Student: The target is a DUF1801 domain-containing protein: MLNAVDSFYFKQPEPNQSCLLALRDFILQQDTRITESLKWGTPCFSFRNRMFCFLALTKAPQVPYLLLVEGHRIEHPLLEVGTRKRMKSLTIDPTQDLPFAPIQDILDATLHLYQSGQIKSK

The starting nanobody, numbered sequentially along its chain, is: QWQLVESGGGLVQAGGSLRLSCTASGFTGRILLMGWYRQTAGNEREWVALILSNGRSGYADSVKGRFTISRDNAKNTVYLQMNSLKPEDTAVYYCTALAAIGAFRAKRYWGQGTPVTVSS

Modelled complex:
Amino acid sequence: MLNAVDSFYFKQPEPNQSCLLALRDFILQQDTRITESLKWGTPCFSFRNRMFCFLALTKAPQVPYLLLVEGHRIEHPLLEVGTRKRMKSLTIDPTQDLPFAPIQDILDATLHLYQSGQIKSK
Amino acid sequence: QWQLVESGGGLVQAGGSLRLSCTASGFTGRILLMGWYRQTAGNEREWVALILSNGRSGYADSVKGRFTISRDNAKNTVYLQMNSLKPEDTAVYYCTALAAIGAFRAKRYWGQGTPVTVSS
């Protein structure tokens, strides 16, 4: 039986569904201690019960993006601030192969904050 | 070469049953999900059912309670048991798989389709 998090992914039309599912798999592969839950209607990934990123969609048009909870602690040329004070986002073109190198760099940087203890577990 | 090979389609009377199968051959990566879509002439493909690598499954509202998807991971095969078939279920049924190839790509694959006709 699909849970609420699974249902978020399966409701998405293509090409967003395939893109989001690939991102989901890639994020979960980074560390076996990463868990996933639904928060504010969107998939949220946590390390030892501390949220580190979300997978979300912009409004019209709906485009996938990663939202980094501790974005203010991370510098990367592709991270966008928008009107946010803490979080930063990375927009993903769902019609192309995943941009592996920048996604990996950003995930490494954000997870390091949690793995090193700079952001304390719960 | 990645191939999805469907079988099990055919002609059946309303109220009857069919079991579709789809085997992924030539696979060398991770299969994230497998599933079924269907298509009638002049329309877009419509989602029917799918199953995740962890065994969780989901269904379109139009088939809930009548169709069951299952997976044999050892054979990279997915099955769709279709019960209580209705003329509205008449379509070409396409198997699909989403596969992660290494850490760099995810690709969606489609079978060639298997026709299902449900007569009244």
């Amino acid at each position: 039986m699909l849970n609420a998090v699974d249902s978020f992914y399966f409701k998405q039309p293509e090409p967003n569904q395939s893109c989001l599912l690939a991102l989901r798999d890639f994020i979960l592969q980074q560390d076996t201690r990463i868990t996933e839950s639904l928060k504010w209607g969107t998939p949220c990934f946590s390390f030892r019960n501390r949220m580190f990123c979300f997978l979300a969609l912009t409004k019209a048009p709906q485009v996938p993006y990663l939202l980094l909870v501790e974005g203010h602690r991370i510098e990367h040329p592709l991270l966008e601030v928008g009107t946010r004070k803490r979080m930063k986002s990375l927009t993903i073109d769902p019609t192309q192969d995943l941009p592996f190198a920048p996604i990996q760099d950003i995930l490494d940087a954000t997870l390091h904050l949690y793995q090193s203890g700079q952001i304390k577990s719960k | 070469q990645w191939q999805l090979v469907e079988s099990g389609g055919g002609l059946v009377q309303a109220g009857g049953s069919l079991r579709l199968s789809c085997t992924a051959s030539g696979f060398t990566g991770r299969i994230l999900l497998m599933g079924w879509y269907r298509q009638t002439a002049g329309n877009e493909r419509e989602w029917v059912a799918l199953i995740l690598s962890n065994g969780r499954s989901g269904y379109a509202d139009s088939v809930k309670g009548r169709f069951t998807i299952s997976r044999d991971n050892a054979k990279n095969t997915v099955y769709l048991q279709m019960n209580s078939l209705k003329p509205e279920d008449t379509a070409v049924y396409y198997c699909t798989a989403l596969a992660a190839i290494g850490a760099f790509r995810a690709k969606r694959y489609w079978g060639q389709g298997t026709p299902v006709t449900v007569s009244s």

Tutor: All structures and outcomes here are predicted rather than measured, and real binding may differ.

Student: How does a candidate with binder edits A100I, A103R and R108K fare against the start?

Tutor: It fares better in the prediction and becomes the incumbent. In CDR3, Ala100 only grazes target Asp25, whereas Ile100 rests against target Ala22, plausibly adding hydrophobic contact. Binder position 103 meets target Phe100 either way. Lys108 keeps the salt bridge to target Glu14 and hydrogen bond to Gln17, losing the bond to Ser18. No edit can be credited alone.

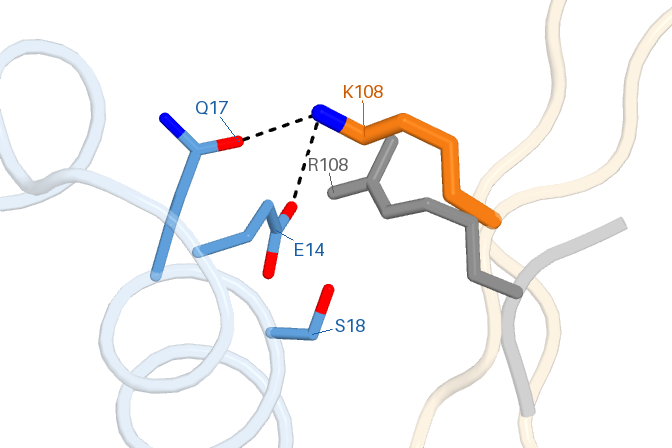
R108K is shown with the old side chain gray, the new orange, and target Glu14, Gln17 and Ser18 blue. Dashes in these pictures mark polar contacts in a single prediction; the discussion ignores those that don't recur across predictions.

Student: Do R30N and R105L improve binding?

Tutor: No, a large regression is predicted. The binder's Arg30 in CDR1 and Arg105 in CDR3 form salt bridges with target Asp25 and Asp97, respectively. Asn30 merely brushes target Gln29, and Leu105 hardly reaches Asp97. Both acids lose their partners, which probably contributes.

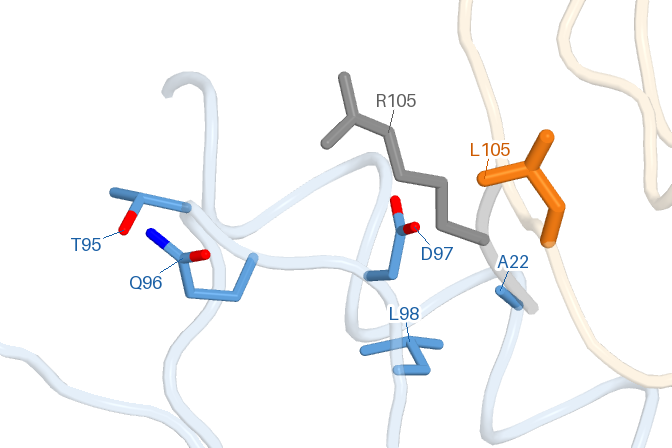
R105L is shown near target Thr95, Gln96 and Asp97.

Student: Is binding lower or higher after A106S and K108Y?

Tutor: Neither; predicted binding is essentially the same, so the incumbent stays. In CDR3, Ser106 keeps alanine's contact with target Ser18 and adds a hydrogen bond to its backbone. Tyr108 trades the salt bridge with target Glu14 for packing and still bonds to Gln17. Binder Phe104 loses a backbone hydrogen bond to target Leu98, so gains and losses may cancel.

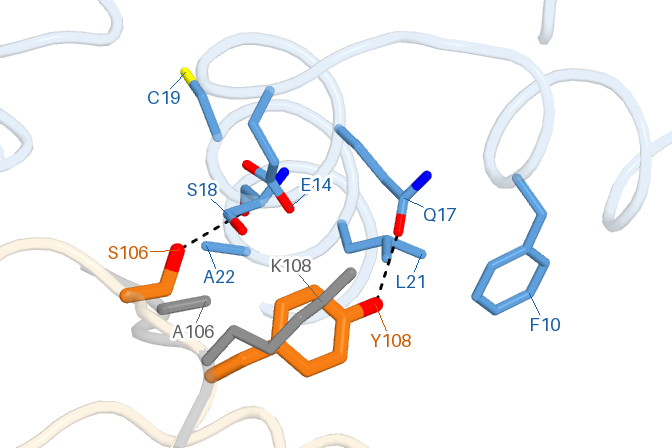
K108Y and A106S appear with target Glu14, Gln17 and Ser18.

Student: Do R103A and R105E make this a weaker binder?

Tutor: Yes, it is expected to be far weaker. Ala103 gives up most contact with target Phe100, and Glu105 puts a negative charge beside target Asp97, likely turning attraction into repulsion. Between them, binder Phe104 loses its hold on target Asp97 and Leu98.

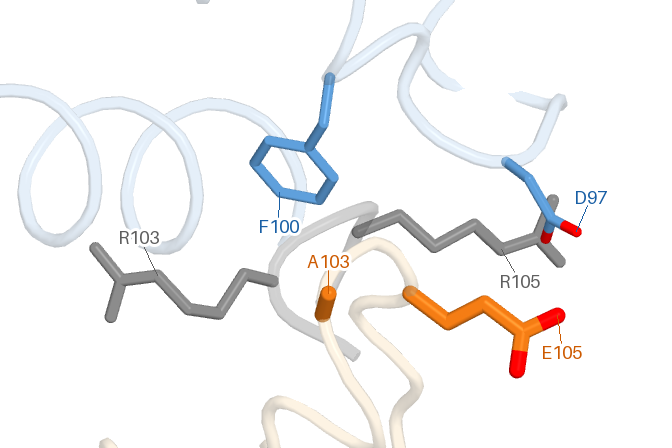
R105E and R103A appear with target Asp97 and Phe100, the old binder overlaid on the new pose.

Student: How do R103A, R105E and A106P together fare against the incumbent?

Tutor: Far worse, as modelled. With proline added to the previous pair, the binder can no longer be placed reliably, so its new contacts are unknown. Ala106 lies against target Ser18, and proline's constrained backbone might distort the loop there.

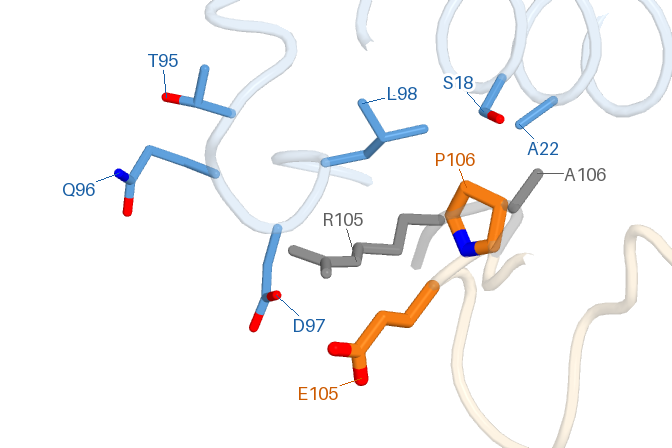
A106P and R105E are shown with target Ser18, Ala22 and Asp97.

Student: Is the candidate with R56N and A99P an improvement?

Tutor: Yes, a predicted improvement, and both edits carry forward. In CDR2, Arg56 touches target Met1 and forms a salt bridge with Asp6, but sits near the target's positive Arg24. Neutral Asn56 lies against Asp6 and hydrogen-bonds to it, perhaps escaping that repulsion. The gain comes despite lost contacts with target Leu2. Position 99 in CDR3 has no consistent target contact either way, though proline might stiffen the loop.

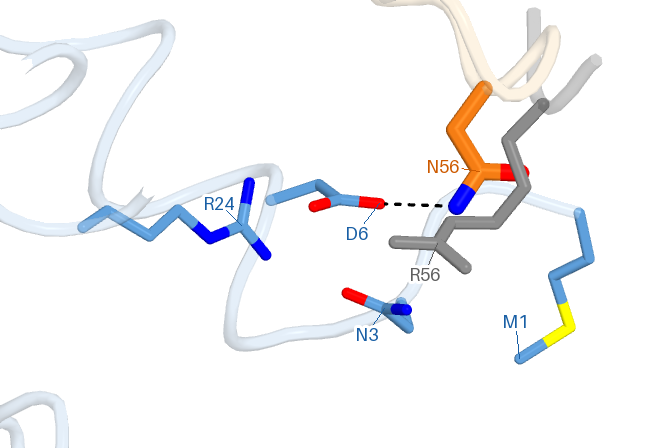
R56N is shown among target Met1, Asn3, Asp6 and Arg24.

Student: Does binding go down or up with R30K and S57R?

Tutor: Predicted binding goes down. Lys30 retains the salt bridge with target Asp25, and Arg57 in CDR2, like serine, only skims target Leu2 and Phe10. The contacts don't explain this decline.

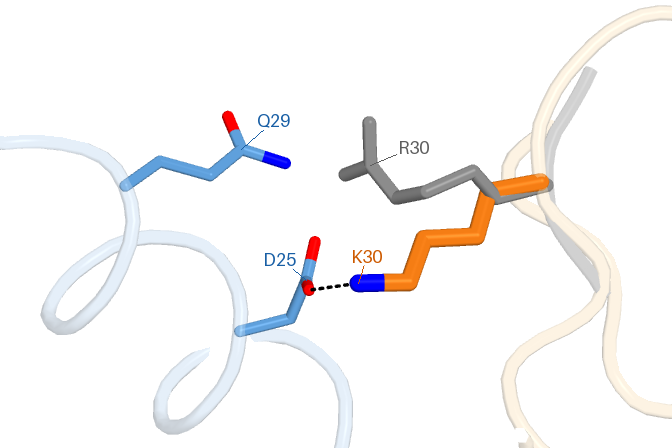
R30K appears beside target Asp25 and Gln29.

Student: Do R30S, R103D and R105P weaken the binder?

Tutor: Yes, computed binding is much weaker. The edits remove arginines that pair with target Asp25 and Asp97 and lean on Phe100. No dependable arrangement emerges, so it is only an inference that shedding positive charge and adding an acid suits this acidic surface poorly.

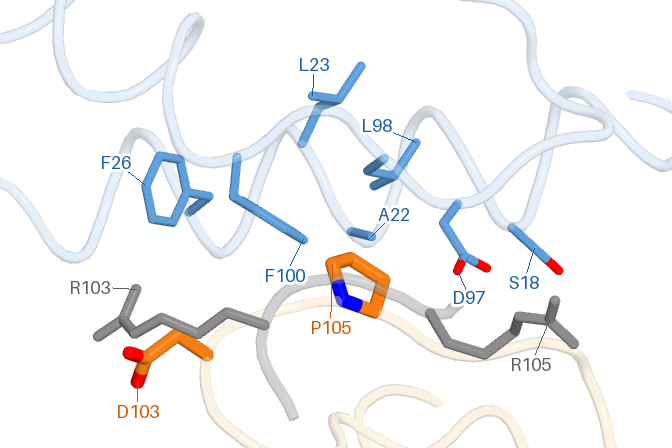
R105P and R103D appear with target Asp97, Leu98 and Phe100, the candidate overlaid on the earlier design's pose.

Student: How does a candidate with R30L, L98K and R105K compare with the incumbent?

Tutor: It is predicted to fare far worse, and its placement is uncertain. Besides replacing the arginines paired with target Asp25 and Asp97, it changes the binder's Leu98, a CDR3 residue nestled against target Ser18 and Leu21. Burying lysine's charge there could be costly.

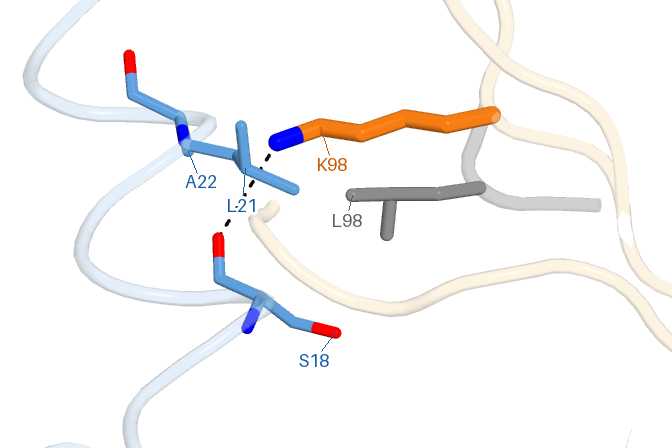
L98K is shown with target Ser18, Leu21 and Ala22.

Student: Do G102S and F104I bring an improvement?

Tutor: Yes, predicted binding improves, making this the incumbent. In CDR3, neither Gly102 nor Ser102 steadily meets the target. Phe104 contacts target Asp97 and Phe100 and bonds to the backbone of target Leu98, while Ile104 just grazes Asp97. Binder Arg103 stops packing against Phe100, and Arg105 exchanges its salt bridge for contact with target Thr95 and Gln96. Binder Leu32 gains target Leu21. The loop may settle more favorably overall, and the Asp97 salt bridge appears dispensable here.

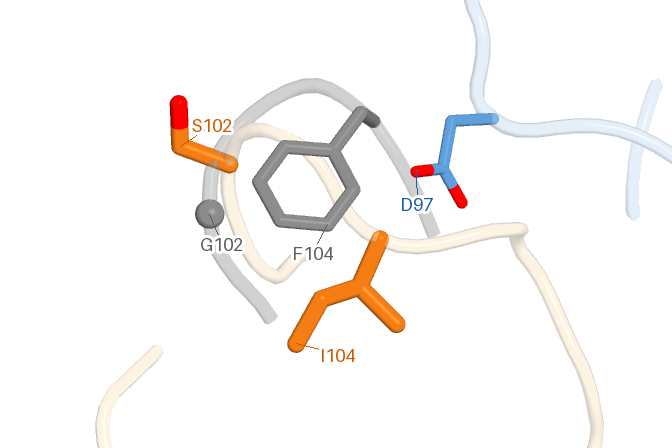
F104I and G102S appear with target Asp97, the old binder overlaid on the new pose.

Student: Is binding lower or higher after R30G, L52N and R105S?

Tutor: Much lower, by prediction. In the incumbent, Arg30 pairs with target Asp25, Leu52 in CDR2 covers target Phe10, and Arg105 lies along target Thr95 and Gln96. Smaller or more polar replacements probably sacrifice these contacts, but the modelled complex is too uncertain to tell.

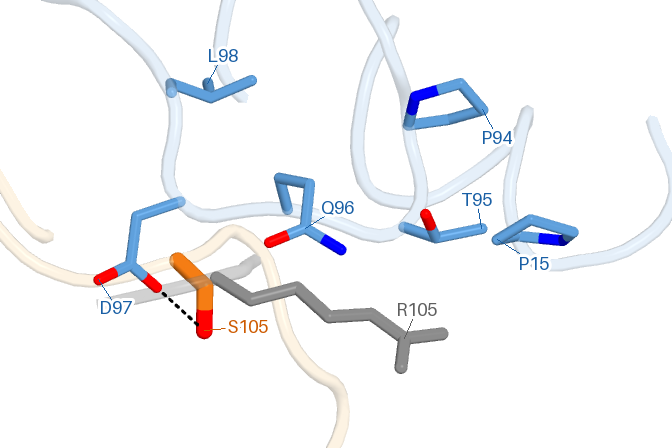
R105S is shown near target Thr95, Gln96 and Asp97.

Student: Do R30Y and L32V make the binder weaker?

Tutor: Yes, far weaker in the prediction. Tyr30 touches and hydrogen-bonds to target Asp25 but cannot form arginine's salt bridge. Also in CDR1, the shorter Val32 keeps leucine's contact with Asp25 but loses target Leu21. Either lost charge or lost hydrophobic reach could matter.

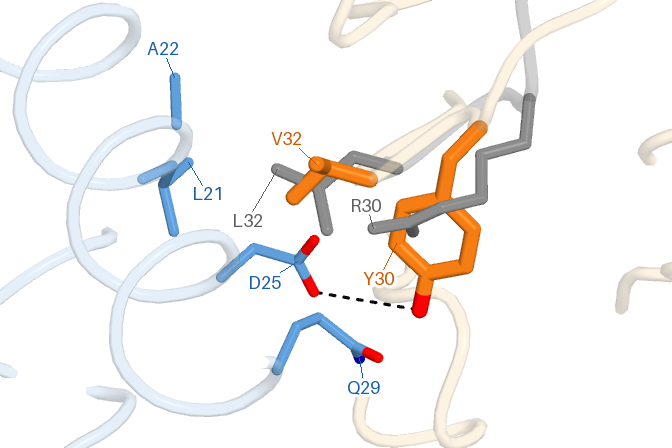
L32V and R30Y appear with target Leu21, Ala22, Asp25 and Gln29.

Student: How does the L32F and I104L candidate fare?

Tutor: Far worse, as computed, with no trustworthy placement. The binder's Leu32 fits against target Leu21 and Asp25, where an aromatic ring may be too bulky. Ile104 has little contact with target Asp97, although changing it could still alter the loop.

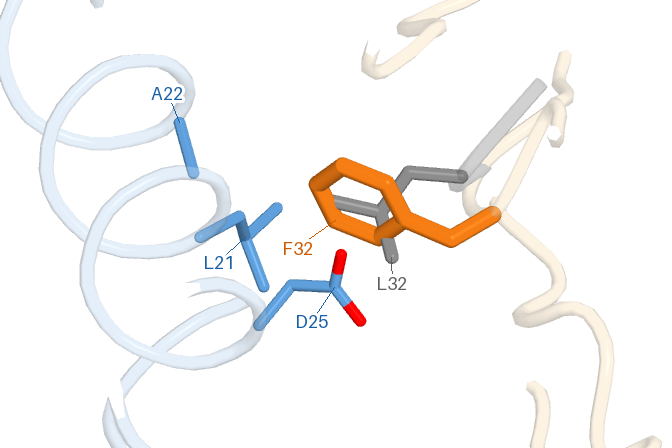
L32F is shown with target Leu21, Ala22 and Asp25.

Student: Do N56R and R103E improve on the incumbent?

Tutor: No, a regression is expected. Arg56 replaces asparagine's hydrogen bond to target Asp6 with a salt bridge, but again approaches target Arg24. Arg103 only brushes target Asp97, and Glu103 lightly touches target Asp97, Leu98 and Phe100. Repulsion at either site might contribute.

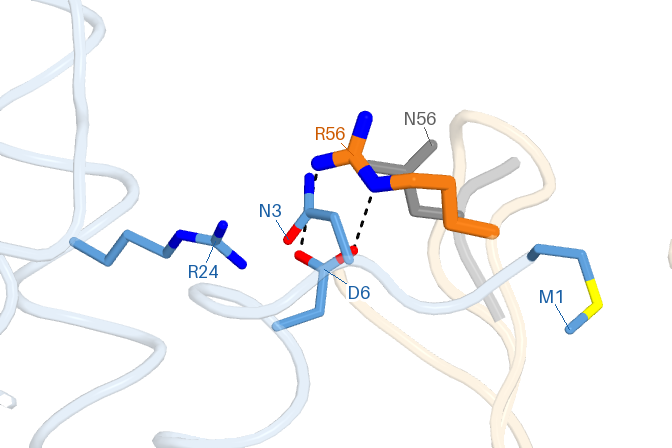
N56R appears among target Met1, Asn3, Asp6 and Arg24.

Student: Is binding lower or higher with N56R, I100A and K108R?

Tutor: Lower, as predicted. Arg56 regains the salt bridge to target Asp6, and Arg108 adds a hydrogen bond to target Ser18. However, Ala100 loses isoleucine's contact with target Ala22, binder Leu32 leaves target Leu21, and binder Arg105 loses target Thr95 and a backbone hydrogen bond with Asp97. Lost packing may outweigh the added polar contacts.

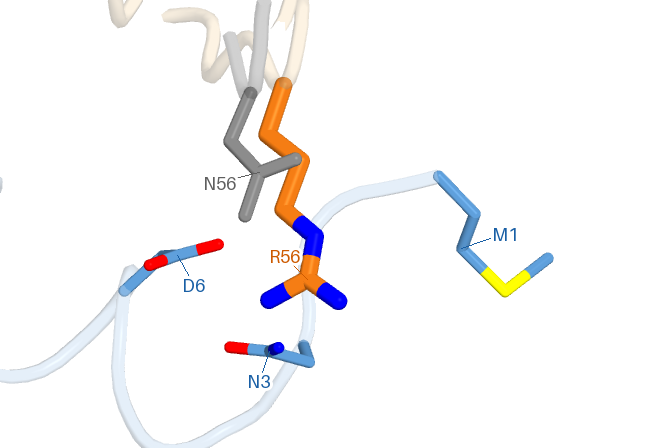
N56R is shown with target Met1, Asn3 and Asp6.

Student: Which design is best overall?

Tutor: The one carrying R56N, A99P, A100I, G102S, A103R, F104I and R108K. It is predicted to bind far better than the start, with a confidently modelled interface: QWQLVESGGGLVQAGGSLRLSCTASGFTGRILLMGWYRQTAGNEREWVALILSNGNSGYADSVKGRFTISRDNAKNTVYLQMNSLKPEDTAVYYCTALPIISRIRAKKYWGQGTPVTVSS

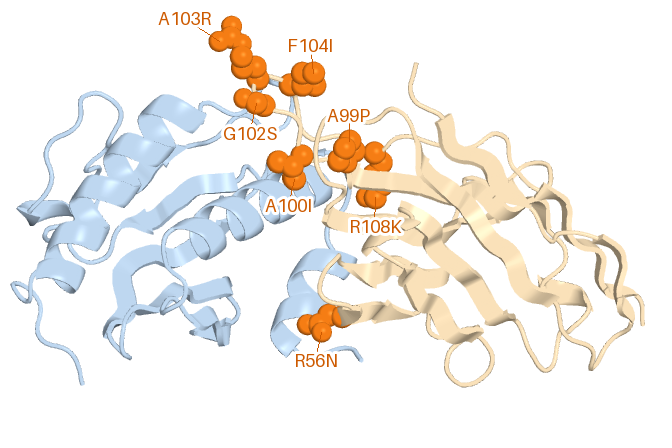
The final complex shows the target in pale blue and the binder in pale orange, with side chains that differ from the start as orange spheres.

Student: What does this target want from a binder?

Tutor: The predictions favor hydrophobic side chains against its helices: binder Leu33, Leu50 and Leu52 on target Phe10, binder Leu32 and Leu98 on target Leu21, and binder Ile100 on target Ala22. A small residue at binder position 106 suits target Ser18.

Around these, they favor binder Arg30 paired with target Asp25, neutral Asn56 bonded to target Asp6, and Arg105 along the target loop from Thr95 to Asp97. Binder Lys108 reaches target Glu14 and Gln17, though tyrosine is tolerated alongside Ser106.

They disfavor candidates that replace the binder's Arg30 or Arg105, resize Leu32, make positions 52 or 98 polar, put acids at 103 or 105, or put proline at 106. Because the edits come in groups, each single-position preference remains an inference.